Reading a nanobody interface with a bacterial DUF4258 protein

The target, a bacterial DUF4258 domain-containing protein: MIRYDPHAFFQINRREILTSLVEETIANPDKIETKGNKCSFLKCYPERRKMLRVVTREDDHEYVITAYFDRRKPCG

The starting nanobody: QVQLQESGGGLVQPGGSLRLSCAASGSIEKIVFMGWYRQPPGKQREWVATILQSGPIYYADSVKGRFAISRDNAKNTVYLQMNDLKPEDTAVYYCNALRNSRMSWGQGTQVTVSS

Predicted starting complex, target first:
């Protein structure tokens, strides 16, 4: 089951990101990046013209640390 | 490394059913998820379904209600039950698995839905 850090849940809600998009991005990523103890799942949402970045623990890809649409990574 | 072997593809009439299998072997501990993609003739590969190691299941909209993914952990095998098949479901179906932030792919199995 995908679990959310309490701070991550607050930020995702504040950013108006549906958890369904977060979970879809983990389930069907366009790109996966690893840095240190974190893993990022990235997926293009053409309707939004942006990449959604979902950050998880590297040792637990079902534990979400944060998620946001990365304005530095347009797609479309 | 994870090795994946698909089976169960074939020729079927519209409205028919097939069950695909994908057996995982090799370094299978800590697989994060397994799933299915398909590549229709002349088109890009598209996502079909994913099952996470902890159990949650996700489907592409085009197959919801017709396809069912499941897993047998004892056999390290995932299945794709495909019902009410349509000509547009014709594709090479690929199994995938995520382990250690690395995606592994099978070689694919052909599904042809034709009268």
């Amino acid at each position: 089951m995908i679990r959310y850090d309490p701070h991550a849940f607050f930020q995702i809600n504040r950013r108006e990101i549906l958890t369904s998009l977060v979970e879809e991005t983990i389930a069907n990523p366009d790109k996966i990046e690893t840095k240190g103890n974190k893993c990022s799942f990235l997926k293009c949402y053409p309707e939004r013209r942006k990449m959604l970045r979902v950050v998880t623990r590297e040792d637990d890809h079902e534990y979400v640390i944060t998620a946001y649409f990365d304005r530095r990574k347009p797609c479309g | 490394q994870v090795q994946l072997q698909e089976s169960g593809g074939g020729l079927v009439q519209p409205g028919g059913s097939l069950r695909l299998s994908c057996a995982a072997s090799g370094s299978i501990e800590k697989i994060v998820f397994m799933g299915w993609y398909r590549q229709p003739p002349g088109k890009q590969r598209e996502w079909v379904a994913t099952i996470l190691q902890s159990g949650p299941i996700y489907y592409a909209d085009s197959v919801k209600g017709r396809f069912a993914i499941s897993r047998d952990n004892a056999k390290n095998t995932v299945y794709l039950q495909m019902n009410d098949l349509k000509p547009e479901d014709t594709a090479v179906y690929y199994c995938n698995a995520l382990r250690n932030s690395r995606m592994s792919w099978g070689q694919g199995t052909q599904v042809t839905v034709s009268s």

The site includes a helix bearing target Glu23 and Ala27, strand residues Ile32, Thr34 and Phe41, and loop residues Met1, Ile2, Asn28, His61 and Glu62. The binder's CDR2 lies against the N-terminus, the helix and Glu62, its CDR3 against the strands, its CDR1 by His61 and its framework on Asn28.

All structures and binding effects here are computed, not measured. Numbering is sequential along each chain, rather than by an antibody scheme. Each round makes substitutions in the reference, the best binder so far.

Would swapping the starting design for Thr50Leu/Ser54Ile/Tyr58Lys improve binding? Prediction: no, a large setback. These CDR2 positions each had a hydroxyl and hydrogen bonds: Thr50 to the backbone of target Ala27, Ser54 to target Met1 and Glu62, and Tyr58 to target Glu23. The variant has no reliable pose, so losing the hydroxyls is only a plausible cause.

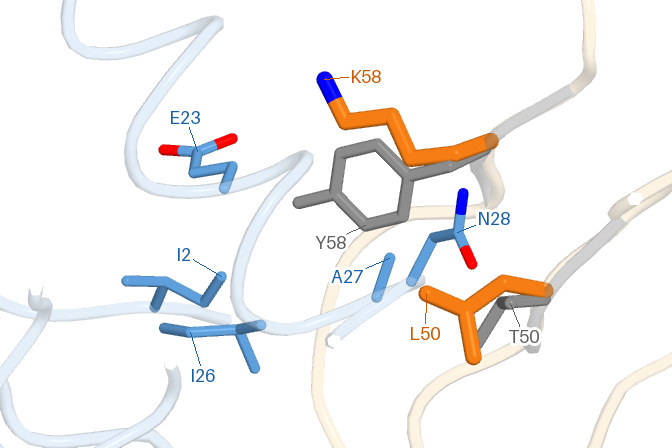
Tyr58Lys and Thr50Leu laid onto the earlier pose near target Glu23 and Ala27, with old side chains gray, new ones orange and target residues blue. Dashes in these pictures mark polar contacts in a single prediction; the discussion ignores those that don't recur across predictions.

If we make Phe33Lys, do we lose affinity? Prediction: no, we gain it. In CDR1, Phe33 only grazes target Ile26, Ala27, Pro29 and Phe41. Lysine hydrogen-bonds to the backbone of target Ala27, and binder Met103 gains packing on target Ile32. A flexible donor probably suits this exposed carbonyl better than an underused ring. This variant becomes the reference.

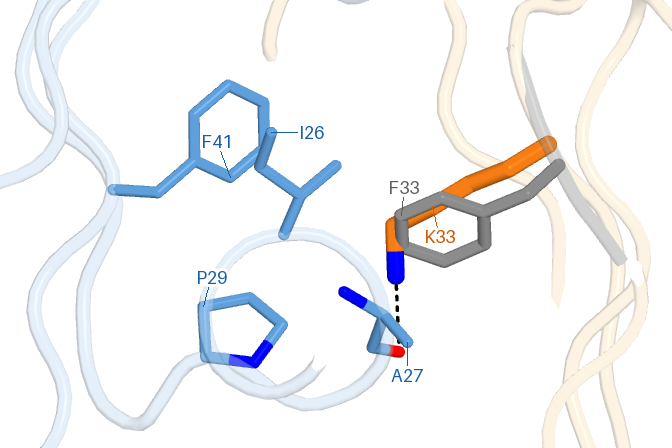
Phe33Lys beside target Ile26, Ala27, Pro29 and Phe41.

How does Leu98Tyr affect the favourability of binding? Prediction: it goes down. In CDR3, Leu98 packs on target Ile32 and Phe41. Tyrosine keeps Ile32, reaches His61 and hydrogen-bonds to Thr34 and Glu58, but leaves Phe41. The new polar contacts apparently cannot replace leucine's hydrophobic fit.

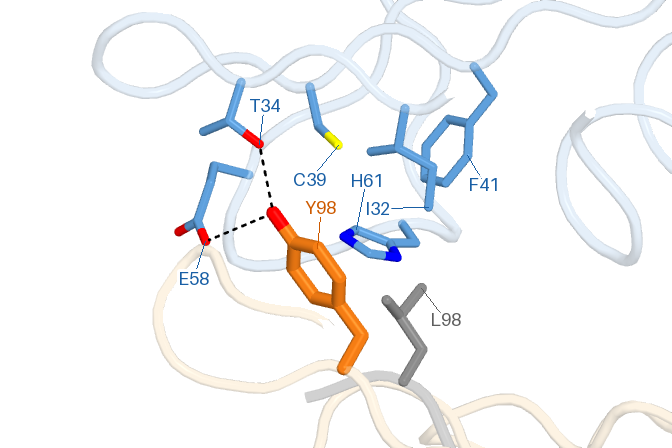
Leu98Tyr among target Ile32, Thr34, Phe41, Glu58 and His61.

Would one expect Leu52Phe/Pro56Leu/Tyr58Arg to bind less well than the reference? Prediction: yes, much less well. In CDR2, Phe52 trades target Ile2 for Ile26 and Ala27 while keeping Glu62, and Leu56 packs on target Ile2 where proline packed on Met1. Arg58 replaces tyrosine's hydrogen bond to target Glu23 with a salt bridge. These reasonable-looking contacts do not explain the drop.

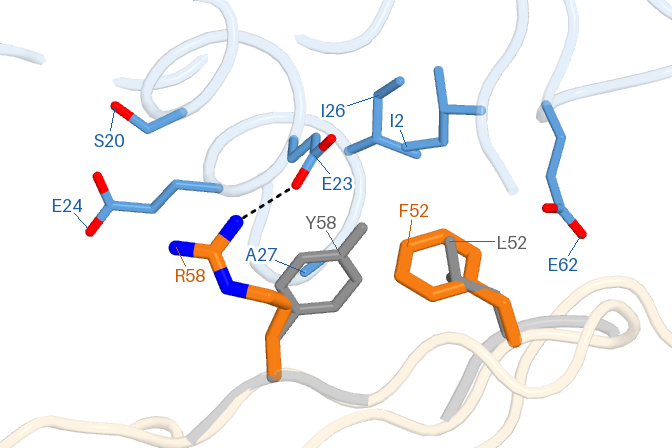
Leu52Phe and Tyr58Arg near target Ile2, Glu23, Ile26 and Ala27.

After Leu52Tyr/Gln53Tyr/Ser54His, how well does the nanobody bind? Prediction: probably far less well than before. The pose shifts, and Tyr52 leaves target Ile2 and Glu62 for Phe41 and the Ile26 backbone. Positions 53 and 54, both formerly hydrogen-bonded to target Glu62, lose steady contact. Three adjacent rings may be too bulky here.

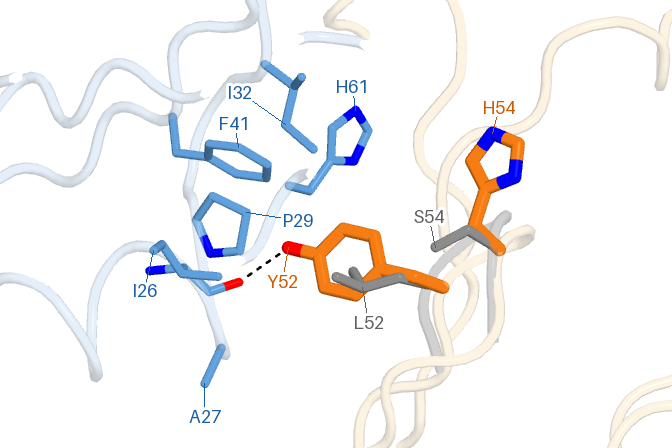
Leu52Tyr and Ser54His near target Ile26, Phe41 and His61, with the old binder laid onto the new pose.

Suppose we are considering ordering Leu52Phe/Gln53Ser: does it bind better or worse? Prediction: much worse. Phe52 again reaches target Ile26 and Ala27 at the expense of Ile2. Binder residues 53 and 54 both lose their backbone hydrogen bonds to target Glu62, suggesting that the loop sits less well.

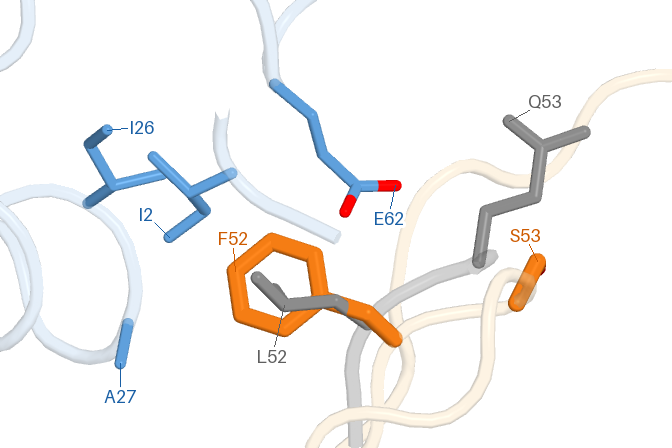
Leu52Phe and Gln53Ser near target Ile2, Ile26, Ala27 and Glu62.

Would replacing the reference with Leu98His be an improvement? Prediction: no, a setback. Histidine keeps leucine's contact with target Ile32 but loses Phe41, while binder Lys33 switches its bond from the backbone of target Ala27 to that of Ile26. Like tyrosine, this polar ring seems a poorer match for the hydrophobic strand surface.

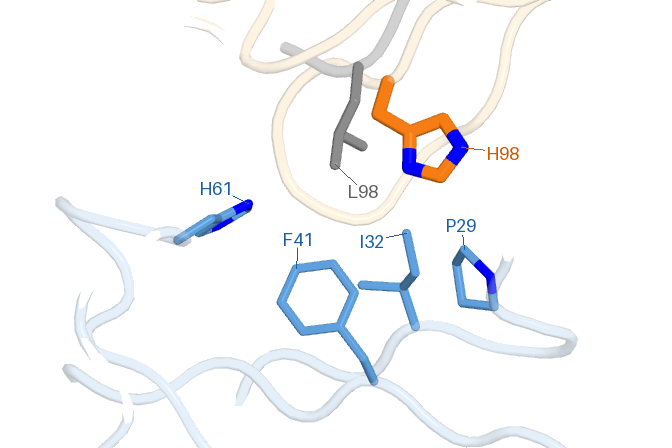
Leu98His near target Pro29, Ile32, Phe41 and His61.

Does Ser54Arg/Tyr58Asn/Ser101Asp cost affinity? Prediction: yes, affinity falls sharply. The substitutions replace CDR2 side chains bonded to target Met1, Glu62 and Glu23, along with CDR3's Ser101, bonded to target Thr34. No dependable pose emerges, and the blame cannot be divided.

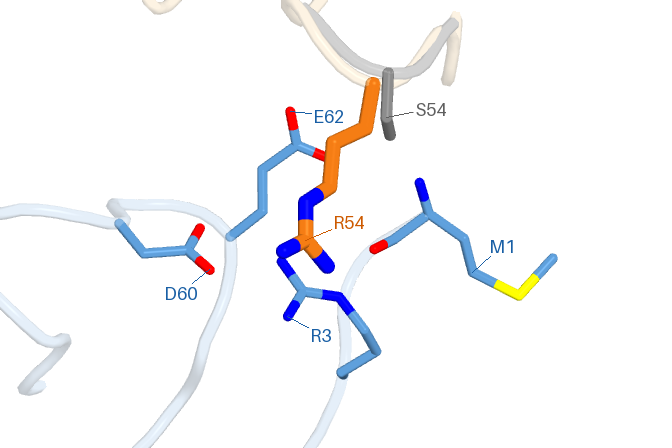
Ser54Arg laid onto the earlier pose near target Met1, Arg3, Asp60 and Glu62.

What does Lys33Arg/Ser54Arg/Ser101Phe do to the favourability of binding? Prediction: it goes down. Arg33 bonds to the backbones of both target Ile26 and Ala27. Arg54 gives up serine's bond to target Met1 and forms a salt bridge with Asp60, but approaches the like-charged Arg3. Phe101 exchanges a hydrogen bond to target Thr34 for packing on Thr34, Cys39, Glu58 and His61. Repulsion and lost bonds may outweigh the additions.

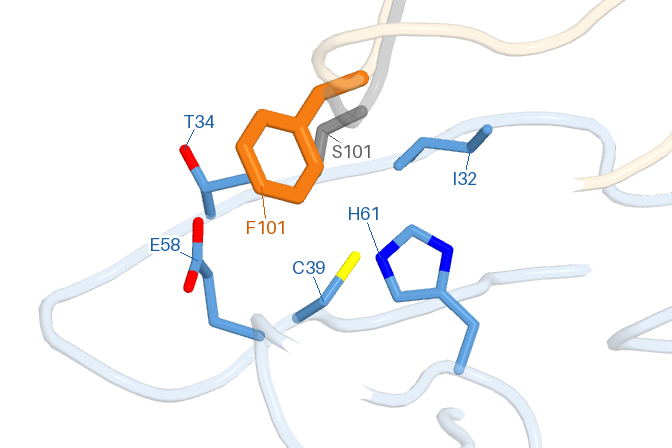
Ser101Phe among target Thr34, Cys39, Glu58 and His61.

Should we anticipate weaker binding from Ser54Asn/Pro56Leu? Prediction: yes, far weaker. Both original residues touch target Met1, serine by a hydrogen bond and proline by packing. The model cannot place the variant with confidence. Asparagine is still polar, but the larger pair may not fit against the target's N-terminus.

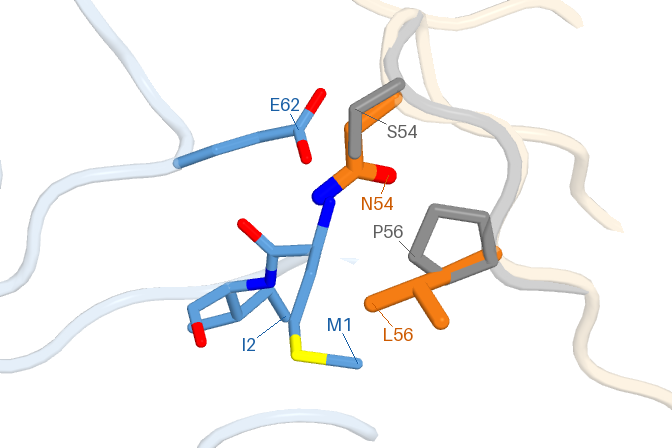
Pro56Leu and Ser54Asn laid onto the earlier pose near target Met1, Ile2 and Glu62.

How well does the nanobody bind after Thr50Ile/Pro56Tyr? Prediction: probably much less well. Isoleucine keeps threonine's branching but lacks a hydroxyl for the backbone of target Ala27, and tyrosine adds bulk where proline met target Met1. Either could matter, but there is no trustworthy pose to inspect.

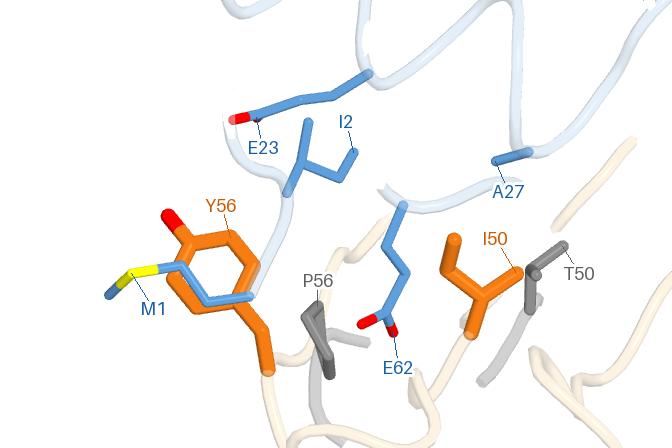
Thr50Ile and Pro56Tyr near target Met1, Ile2, Glu23 and Ala27.

If we ordered Leu52Phe/Ile57Ala/Ser101Asp, would it bind better or worse? Prediction: much worse. Phe52 again exchanges target Ile2 for the helix, Asp101 preserves the bond to target Thr34, and position 57 has no steady contact either way. Binder Ser54 loses its backbone bond to target Glu62, and Tyr58 its bond to target Glu23, so CDR2 may be disturbed.

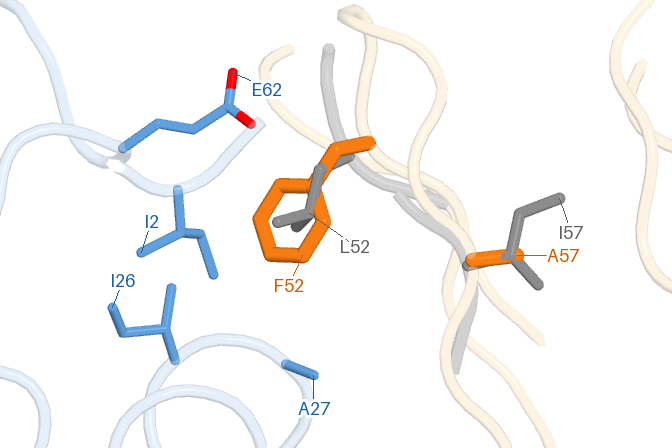
Leu52Phe and Ile57Ala near target Ile2, Ile26, Ala27 and Glu62.

Would a switch to Leu52Val/Ser101Arg improve our binder? Prediction: no, a major setback. Valine shortens the side chain that packed on target Ile2 and Glu62, and arginine puts a long cation where serine bonded to target Thr34. With no settled pose, the cause remains open.

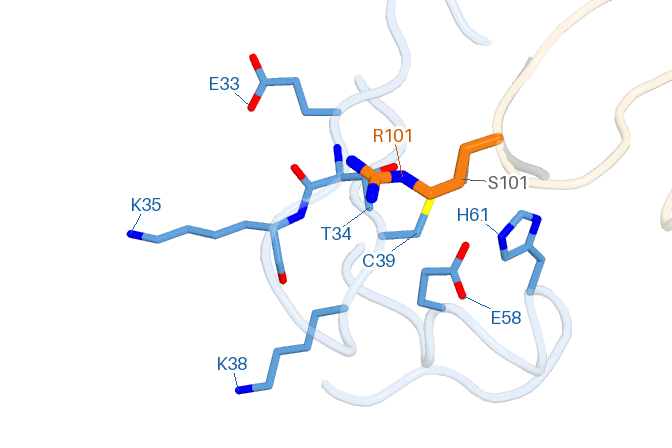
Ser101Arg laid onto the earlier pose near target Thr34, Lys35, Lys38 and Glu58.

Do we lose affinity with Gln53Lys/Pro56Thr/Ser101Asp? Prediction: no, we gain it. Lys53 only brushes target Glu62, where glutamine made a backbone bond. Thr56 hydrogen-bonds to the backbone of target Met1, a bond proline cannot donate. Asp101 keeps the bond to target Thr34 and packs on Thr34 and Ile32. Binder Tyr58 loses its bond to target Glu23 but gains packing on Ile2. Small polar side chains plausibly suit 56 and 101, though no substitution is isolated. All three enter the reference.

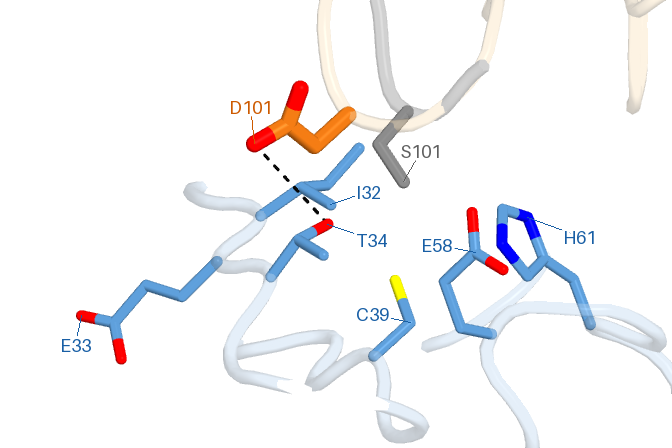
Ser101Asp near target Ile32, Thr34, Glu58 and His61.

How is the favourability of binding affected by Val32Ser/Leu52Phe? Prediction: it goes up. In CDR1, Ser32 adds a hydrogen bond to the packing valine made on target His61. Phe52 now reaches target Ile26 and Ala27 while keeping both Ile2 and Glu62, and binder Tyr58 regains its bond to target Glu23. Every earlier Phe52 variant lost the ring position's contact with Ile2, so its value may depend on its neighbours. The pair is carried into the reference and shares the credit.

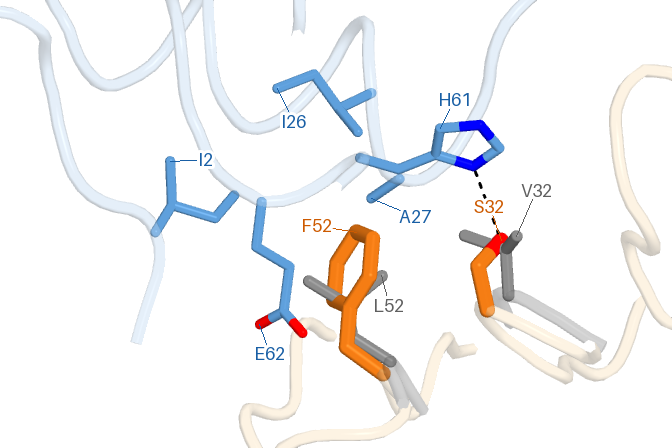
Leu52Phe and Val32Ser near target Ile2, Ile26, Ala27, His61 and Glu62.

Is Phe52Met/Ser54Ala/Leu98Ile expected to bind less well than the reference? Prediction: yes, far less well. Met52 loses target Ile2 and Ala27, Ala54 loses serine's bonds to target Met1 and Glu62, and Ile98 trades target Phe41 and His61 for Pro29. The bonds to target Glu23 and Thr34 also disappear. Modest changes together seem to loosen much of the interface.

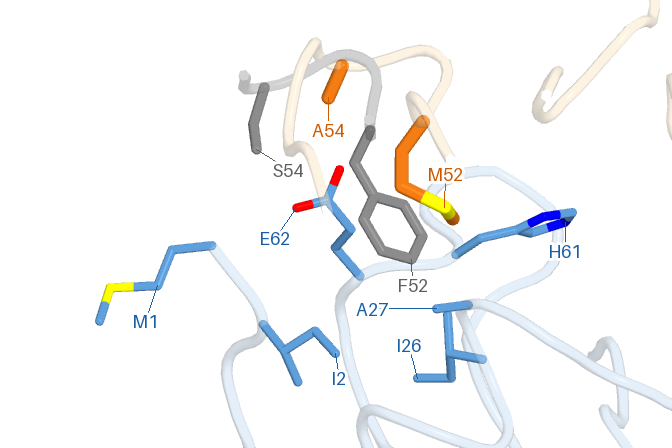
Phe52Met and Ser54Ala near target Met1, Ile2, Ile26 and Glu62.

After Thr50Glu/Asn100Gln, how does binding compare? Prediction: probably much weaker. Glu50 still packs on target Ala27, but a carboxylate cannot donate threonine's bond to that backbone. Binder Phe52 also loses target Ile2. In CDR3, position 100 only skims target Glu58 and His61 either way, so suspicion falls mainly on Glu50.

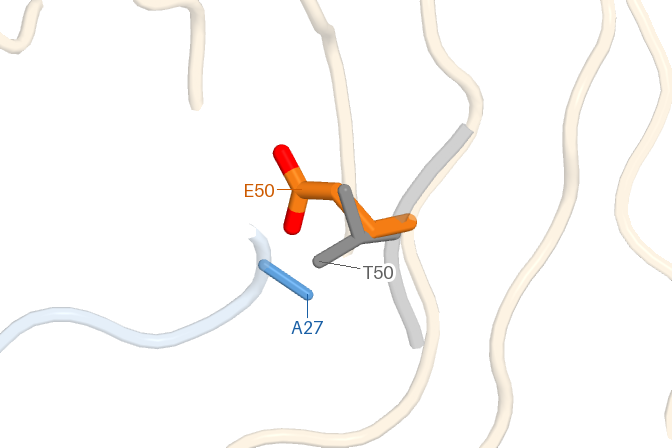
Thr50Glu beside target Ala27.

Weighing an order for Ser54Val/Met103Gln, should we expect better or worse binding? Prediction: much worse. In CDR3, Gln103 packs on target Ile32, which methionine was only grazing. Val54 makes just glancing contact with target Met1 and Glu62, and serine's lost hydrogen bonds are the likelier cause.

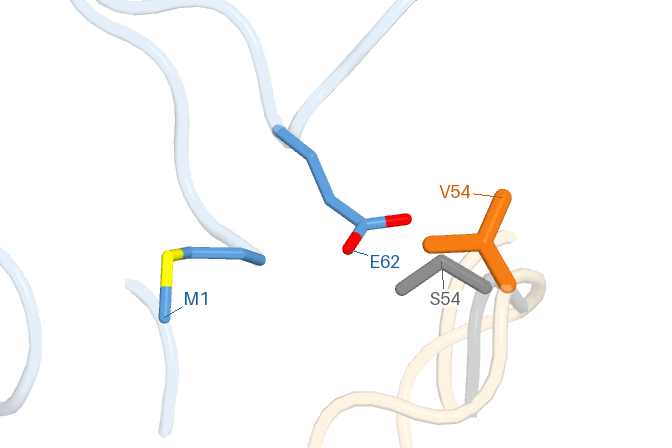
Ser54Val beside target Met1 and Glu62.

The best design carries Val32Ser/Phe33Lys/Leu52Phe/Gln53Lys/Pro56Thr/Ser101Asp. It has a confidently modelled interface and is predicted to bind far better than the start.

Its sequence: QVQLQESGGGLVQPGGSLRLSCAASGSIEKISKMGWYRQPPGKQREWVATIFKSGTIYYADSVKGRFAISRDNAKNTVYLQMNDLKPEDTAVYYCNALRNDRMSWGQGTQVTVSS

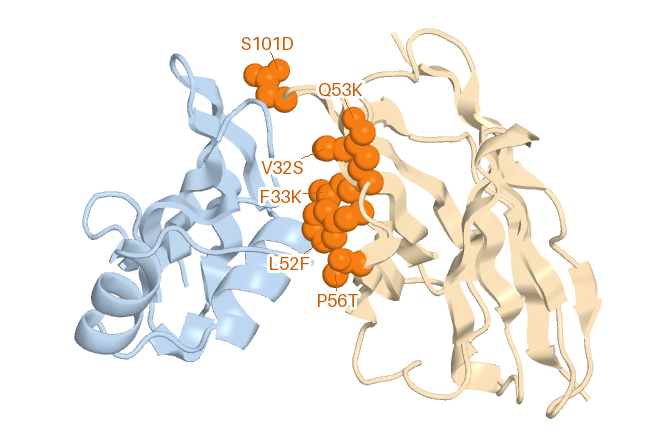
The whole final complex, with the target pale blue, the binder pale orange and side chains that differ from the start as orange spheres.

The predictions favor hydrogen-bond donors facing this target's exposed backbone: binder Lys33 and Thr50 for target Ala27, and binder Ser54 and Thr56 for target Met1, with Ser54 also holding Glu62. Binder Tyr58 serves target Glu23, and small polar residues at 32 and 101 serve target His61 and Thr34. Framework Tyr37 and Trp47, never varied, cover target Asn28.

For packing, they favor binder Leu98 on target Ile32 and Phe41, and binder Phe52 provided it spans target Ile2, the helix and Glu62. They disfavor polar rings at 98 and bulky residues at 56. Every variant replacing Thr50, Ser54 or Tyr58 is predicted to be weaker, so these hydroxyls are best kept, with the caution that they, like Pro56, were only ever changed alongside other residues.